# Engaging a Lipoyl-Binding Domain with an Antibody Fv

The site on this bacterial lipoyl-binding domain-containing protein places a lysine between two methionines, with glutamates and a tryptophan nearby. A binder must therefore cover flexible, nonpolar side chains while offering partners to the charged groups it shields from water. Every structure and outcome described here is a computational prediction, untested by experiment.

The target sequence is: MPIVAETAGTLWKIIAAPGAAQARDATLVIIESMKMEIPVEAPADGYVVEYRVTEGELVEEGQVLALYIPAD

The starting Fv is: VH: EVKLVESGGGLVKPGGSLKLSCAASGFTFSTSQMSWIRQTPEKRLEWVATITGSGTFTYYPDSVKGRFTISKDNARNTLYLQMSSLRSGDTALYYCTRGSNGYYAMAVWGQGTTVTVSS VL: DVLMTQTPLSLPVSLGDQASISCRSSQSLVYSGGNNMLEWYLQKPGQSPKLLIYKASNRFSGVPDRFSGSGSGTDFTLKISRVEAEDLGVYYCFQFAESPDTFGSGTKLEIK

Binder residues carry the prefix HC (heavy chain) or LC (light chain), and unprefixed residues belong to the target. Numbering runs sequentially along each chain. Each variant is built on the running best, initially the starting design.

## Around Lys35 and Glu37

The first variant combines HC Gln33Leu, LC Ser99Trp and LC Asp101Gln. HC Gln33 hydrogen bonds to the Lys35 backbone, LC Ser99 grazes that lysine, and LC Asp101 forms a salt bridge with it. Under these edits, predicted affinity falls sharply. No reliable pose emerges, plausibly because the lysine loses polar partners while bulk is added beside it.

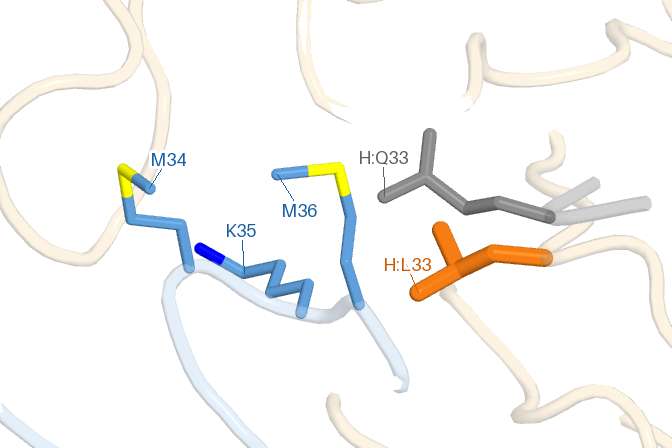
HC Gln33Leu is laid onto the earlier pose near Met34, Lys35 and Met36, with the old side chain gray, the new one orange and target residues blue. Here and below, any dashes link polar atoms that lie close in one sampled model; the text goes by what most predictions agree on, which may be fewer bonds.

HC Ser54Asp and LC Ser99Ala replace a CDR-H2 serine that hydrogen bonds to Glu37 through both backbone and side chain, and the CDR-L3 serine beside Lys35. This variant has far lower predicted affinity than the running best. Its placement is uncertain. Repulsion between the aspartate and Glu37 is a likely cause, although the alanine may contribute.

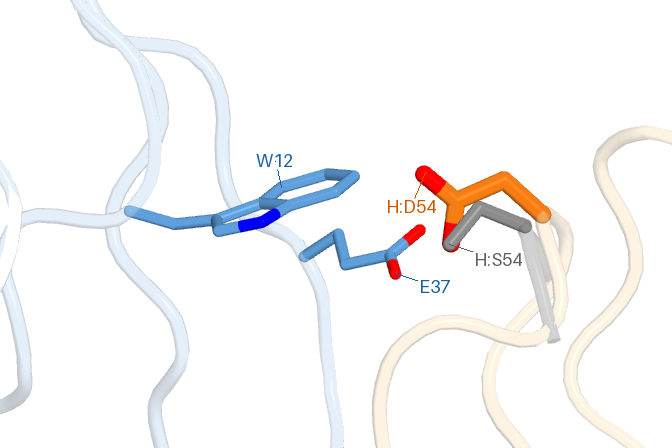
HC Ser54Asp is laid onto the earlier pose beside Trp12 and Glu37.

LC Ser99Trp and LC Asp101Gln now appear without the heavy-chain edit, again replacing the CDR-L3 neighbors of Lys35. When they are introduced, the modelled complex is much weaker. No convincing pose forms, so this pair suffices for the loss, whether through crowding, removal of the salt bridge, or both.

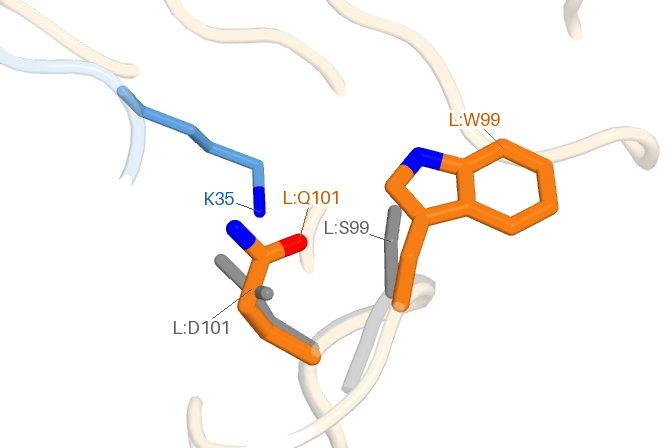
LC Ser99Trp and LC Asp101Gln are superimposed on the earlier pose around Lys35.

HC Tyr59Trp replaces a CDR-H2 tyrosine that hydrogen bonds to Glu32 and lies against Lys35. What follows for predicted binding is severe impairment. The complex is poorly defined, perhaps because the larger indole cannot reproduce the hydroxyl's reach toward Glu32.

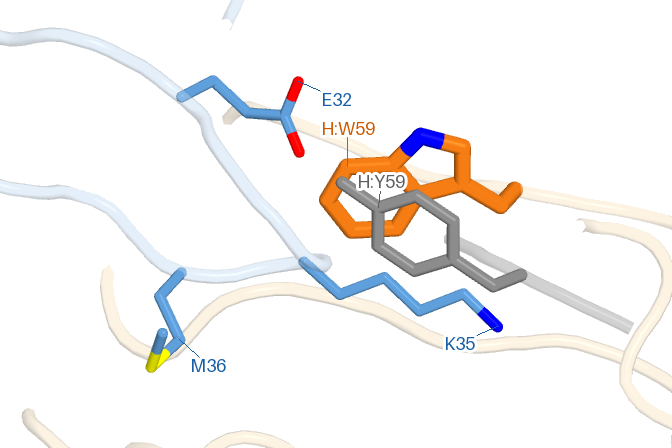
HC Tyr59Trp is shown with Glu32, Lys35 and Met36.

HC Thr52Tyr alters a CDR-H2 residue that rests against Lys35, Met36 and Glu37 and hydrogen bonds to the last. Relative to the running best, it makes the computed interaction far weaker. No dependable pose remains, suggesting that a hydroxyl helps here only on a compact side chain.

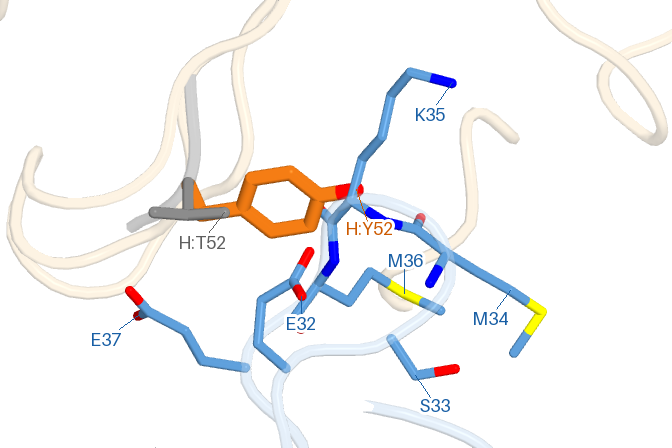
HC Thr52Tyr is laid onto the earlier pose along the stretch from Glu32 to Glu37.

## CDR-L1, CDR-H1 and their neighbors

LC Tyr31Asn and LC Ser32Asn change CDR-L1 residues that respectively cover Met34 and hydrogen bond to Thr7. Under this pair, expected affinity drops steeply. The Fv is not confidently placed. Asparagine is probably a poor substitute for a ring against methionine, but the edits are not separated.

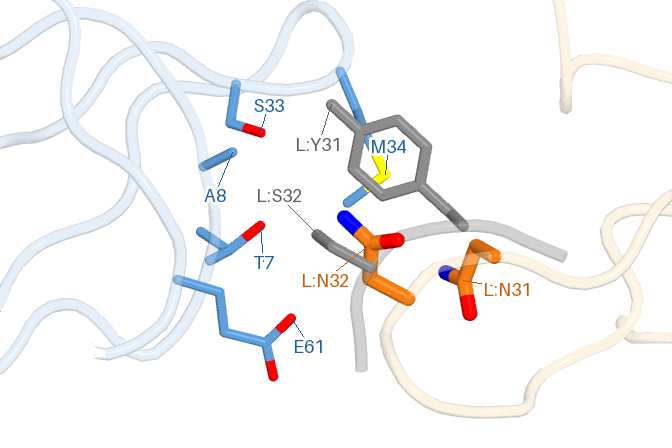
LC Tyr31Asn and LC Ser32Asn are shown near Thr7, Met34 and Glu61.

HC Gln33Ser and HC Thr56Ala shorten the CDR-H1 partner of the Lys35 backbone and a CDR-H2 residue touching Trp12. This variant has higher predicted affinity and becomes the running best. Both contacts survive, and LC Ser99 gains a hydrogen bond to Lys35. Smaller side chains may let the target settle more favorably, though neither edit can be credited alone.

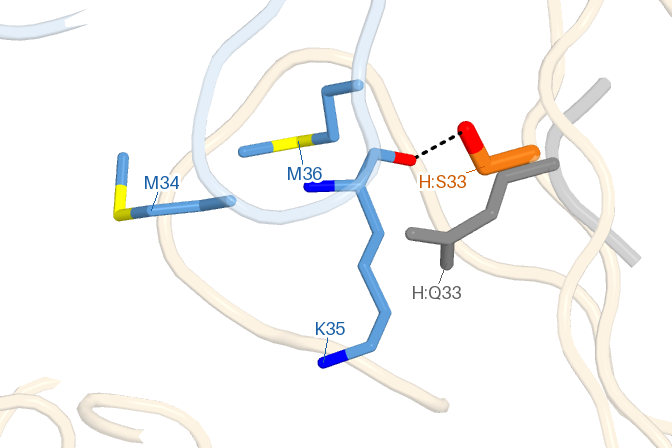
HC Gln33Ser is shown beside Met34, Lys35 and Met36.

HC Thr52Val, HC Ser54Gln and LC Ser99Arg remove hydroxyls that bond to Glu37 on the heavy-chain side and to Lys35 on the light. When they are introduced, the predicted complex is much weaker. No pose is trustworthy. Lost hydrogen bonds and a positive charge beside Lys35 are both plausible causes.

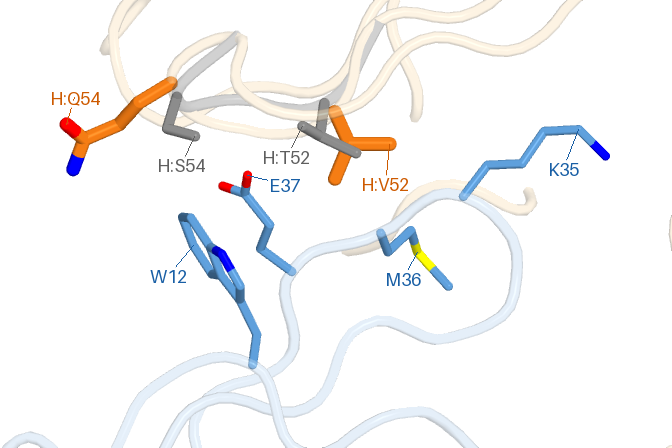
HC Thr52Val and HC Ser54Gln are overlaid on the earlier pose near Trp12, Lys35, Met36 and Glu37.

HC Ser54Glu changes only the serine bonded to Glu37. The consequence for modelled binding is a large impairment. The pose becomes unreliable, as with aspartate, consistent with a longer, acidic side chain being unwelcome beside the target's carboxylate.

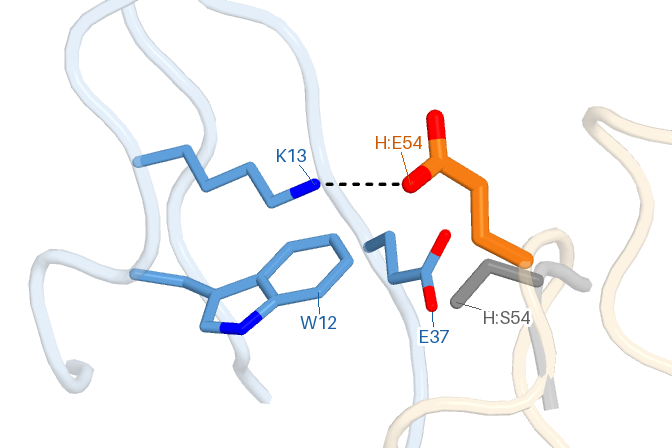
HC Ser54Glu is shown with Trp12, Lys13 and Glu37.

## CDR-H3 and the methionines

HC Gly99Lys adds a side chain at a CDR-H3 position with no persistent target contact. Relative to the running best, it makes the predicted interaction stronger, and it is carried forward. The new lysine hydrogen bonds to the Met34 backbone and lies against Met36. HC Ser33 also gains contact with Met36, and HC Tyr104 with Met34 and Ile38. Lysine probably suits this space by combining a nonpolar stem with a hydrogen-bonding tip.

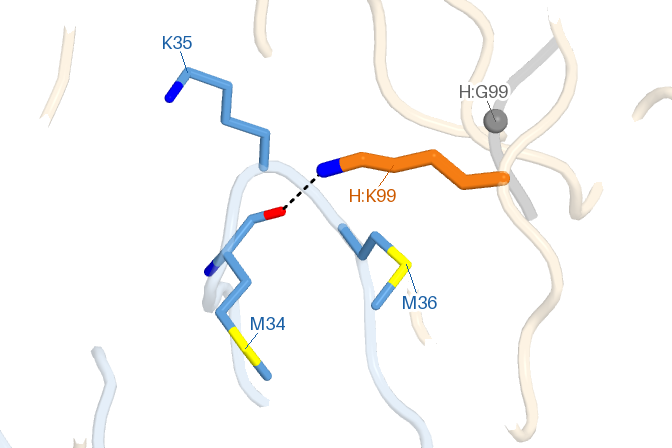
HC Gly99Lys is shown with Met34, Lys35 and Met36.

HC Asn101Leu and HC Tyr103Ile alter CDR-H3 residues without lasting contacts, while LC Tyr31Phe changes a ring that covers Met34 and now hydrogen bonds to the target's Ser33. Under these edits, predicted affinity rises, and all three join the running best. HC Leu101 meets Met36, Ile38 and Pro39, HC Ile103 stays disengaged, and LC Phe31 keeps the Met34 contact without the hydrogen bond. The added hydrophobic cover is the likeliest explanation, though no variant isolates it.

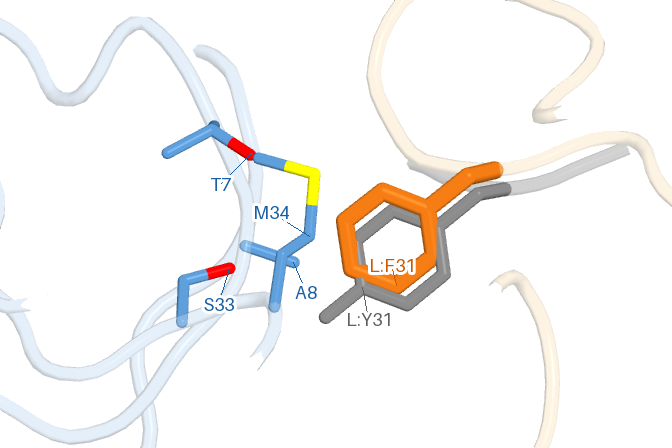
LC Tyr31Phe is shown near the target's Thr7, Ala8, Ser33 and Met34.

## The heavy-chain face from Glu32 to Ile38

HC Ser54Ala removes the hydroxyl that bonds to Glu37. This variant has lower predicted affinity than the running best. Its backbone bond persists, HC Ala56 adds a backbone bond to Glu37, and HC Thr52 touches Lys35 again. These gains apparently fail to replace the hydroxyl, although small, neutral alanine preserves the pose.

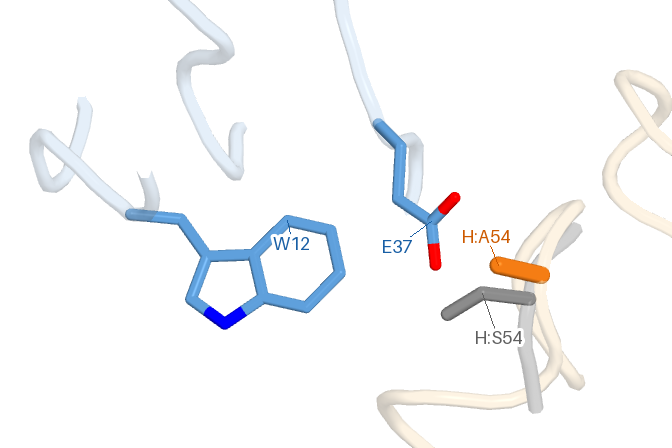
HC Ser54Ala is shown beside Trp12 and Glu37.

HC Ser33Tyr enlarges a residue that bonds to the Lys35 backbone and touches Met36. When it is introduced, the computed complex is far weaker. No credible pose results. Since both glutamine and serine are accommodated here, the rigid ring probably lacks room.

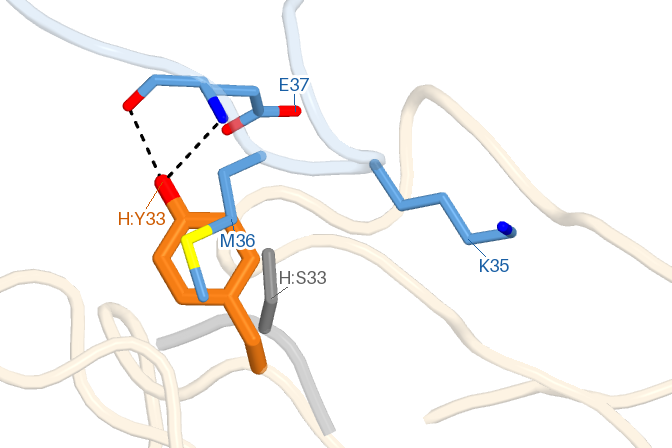
HC Ser33Tyr is shown with Lys35, Met36 and Glu37.

HC Tyr59Trp returns with HC Lys99Trp and HC Tyr104Val. The residues replaced contact, respectively, Glu32 and Lys35, the Met34 backbone and Met36, and both methionines and Ile38. Predicted binding is impaired. HC Trp59 touches Glu32 and Lys35 without hydrogen bonding, HC Trp99 merely brushes Met36, and HC Val104 misses Ile38. HC Thr52 also loses Met36, and HC Leu101 loses Pro39. Poorer hydrogen bonding and packing probably share responsibility, but the contacts do not explain why the loss is milder than with HC Tyr59Trp alone.

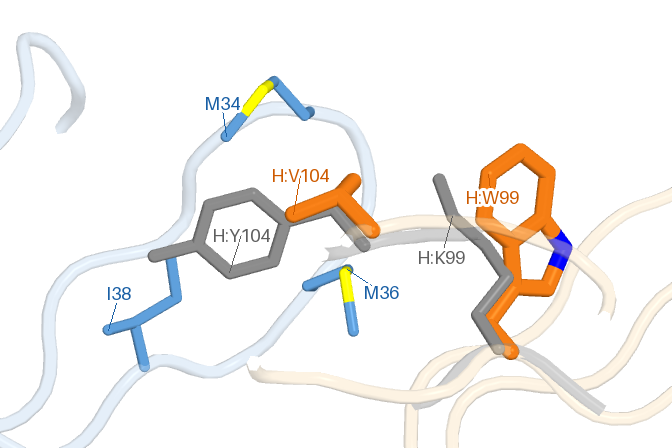
HC Lys99Trp and HC Tyr104Val are shown with Met34, Met36 and Ile38.

HC Thr52Arg and HC Ser54Arg replace the hydroxyl partners of Glu37, the first of which also touches Met36. Relative to the running best, they make the expected interaction much weaker. No stable placement is found. Complementary charge apparently cannot compensate for so much added length.

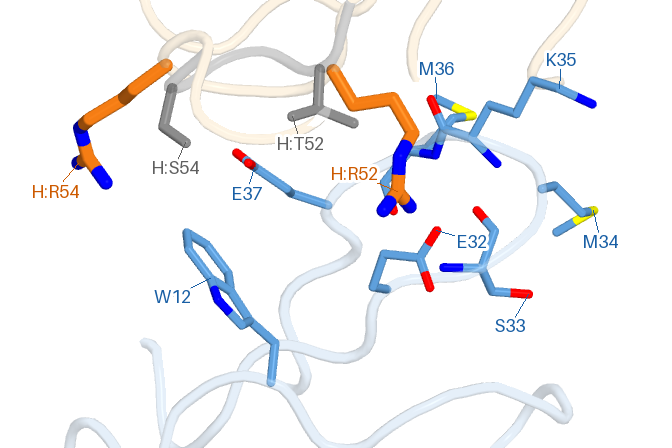
HC Thr52Arg and HC Ser54Arg are laid onto the earlier pose near Trp12 and the stretch from Glu32 to Glu37.

HC Thr52Arg is next combined with HC Gly55Asn and LC Gly33Lys. Besides the threonine at Met36 and Glu37, these replace a glycine skimming Glu37 and another whose backbone bonds to Glu61. Under these edits, predicted affinity falls greatly. The pose is again unresolved. The arginine may crowd the interface, and either glycine may be needed for loop shape.

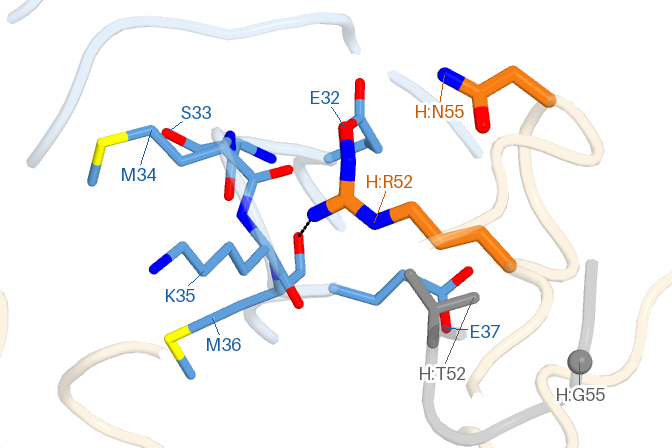
HC Thr52Arg and HC Gly55Asn are shown along the stretch from Glu32 to Glu37.

HC Thr52Leu and LC Ser99Gln replace hydrogen-bonding partners of Glu37 and Lys35, respectively. This variant has much lower modelled affinity than the running best. It lacks a clear pose, possibly because both edits exchange a short hydroxyl side chain for something bulkier.

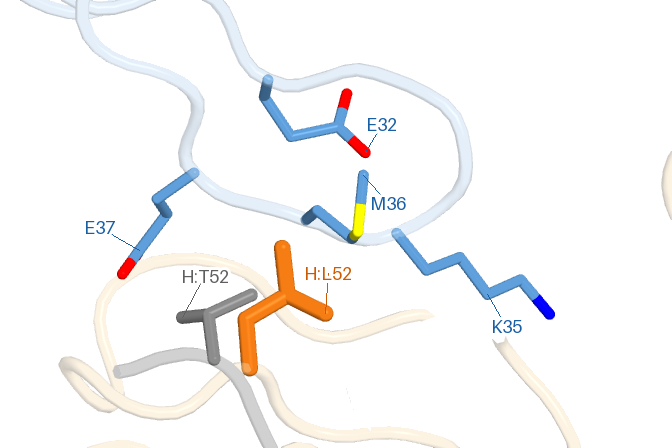
HC Thr52Leu is shown with Glu32, Lys35, Met36 and Glu37.

HC Thr52Ile and HC Phe57Leu change the threonine at Met36 and Glu37 and a ring resting on Trp12 and Glu32. When they are introduced, the predicted complex is far weaker. HC Ile52 touches Trp12, Lys35, Met36 and Glu37 but makes no hydrogen bond, HC Leu57 keeps the ring's neighbors, and LC Ser32 gains a bond to Glu61. Wider contact apparently cannot offset the lost hydroxyl, the lost ring, or both.

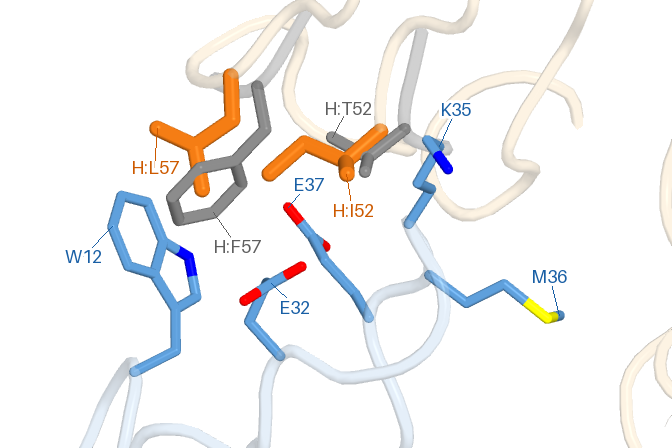
HC Thr52Ile and HC Phe57Leu are shown with Trp12, Glu32, Lys35, Met36 and Glu37.

## The interface as a whole

The best design carries HC Gln33Ser, HC Thr56Ala, HC Gly99Lys, HC Asn101Leu, HC Tyr103Ile and LC Tyr31Phe. Its predicted binding is far better than that of the starting Fv, with moderate confidence in the modelled interface.

Its sequence is: VH: EVKLVESGGGLVKPGGSLKLSCAASGFTFSTSSMSWIRQTPEKRLEWVATITGSGAFTYYPDSVKGRFTISKDNARNTLYLQMSSLRSGDTALYYCTRKSLGIYAMAVWGQGTTVTVSS VL: DVLMTQTPLSLPVSLGDQASISCRSSQSLVFSGGNNMLEWYLQKPGQSPKLLIYKASNRFSGVPDRFSGSGSGTDFTLKISRVEAEDLGVYYCFQFAESPDTFGSGTKLEIK

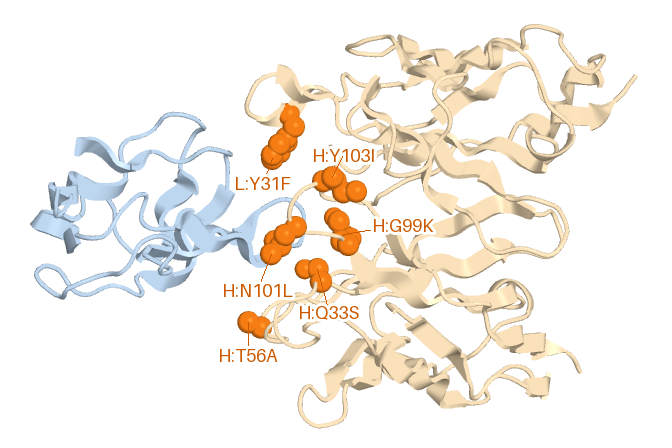
The final complex is shown with the target pale blue, the binder pale orange and the side chains that differ from the start as orange spheres.

The predictions favor a close-fitting enclosure for Lys35, with an acid at LC 101, small hydroxyls at LC 99 and HC 33, and packing from HC Trp47, HC Thr50 and HC Tyr59, whose hydroxyl also reaches Glu32. At Glu37, they favor compact hydrogen-bond donors, threonine at HC 52 and serine at HC 54. Trp12 is covered by HC Ala56 and HC Phe57.

Over Met34, Met36, Ile38 and Pro39, they favor broad nonpolar cover from HC Leu101, HC Tyr104 and a ring at LC 31, with HC Lys99 adding a backbone hydrogen bond. Several of these preferences rest on combined edits. The clearest changes to avoid are an acid at HC 54, loss of the hydroxyls facing Glu37, and bulkier rings at HC 33, HC 52 or HC 59.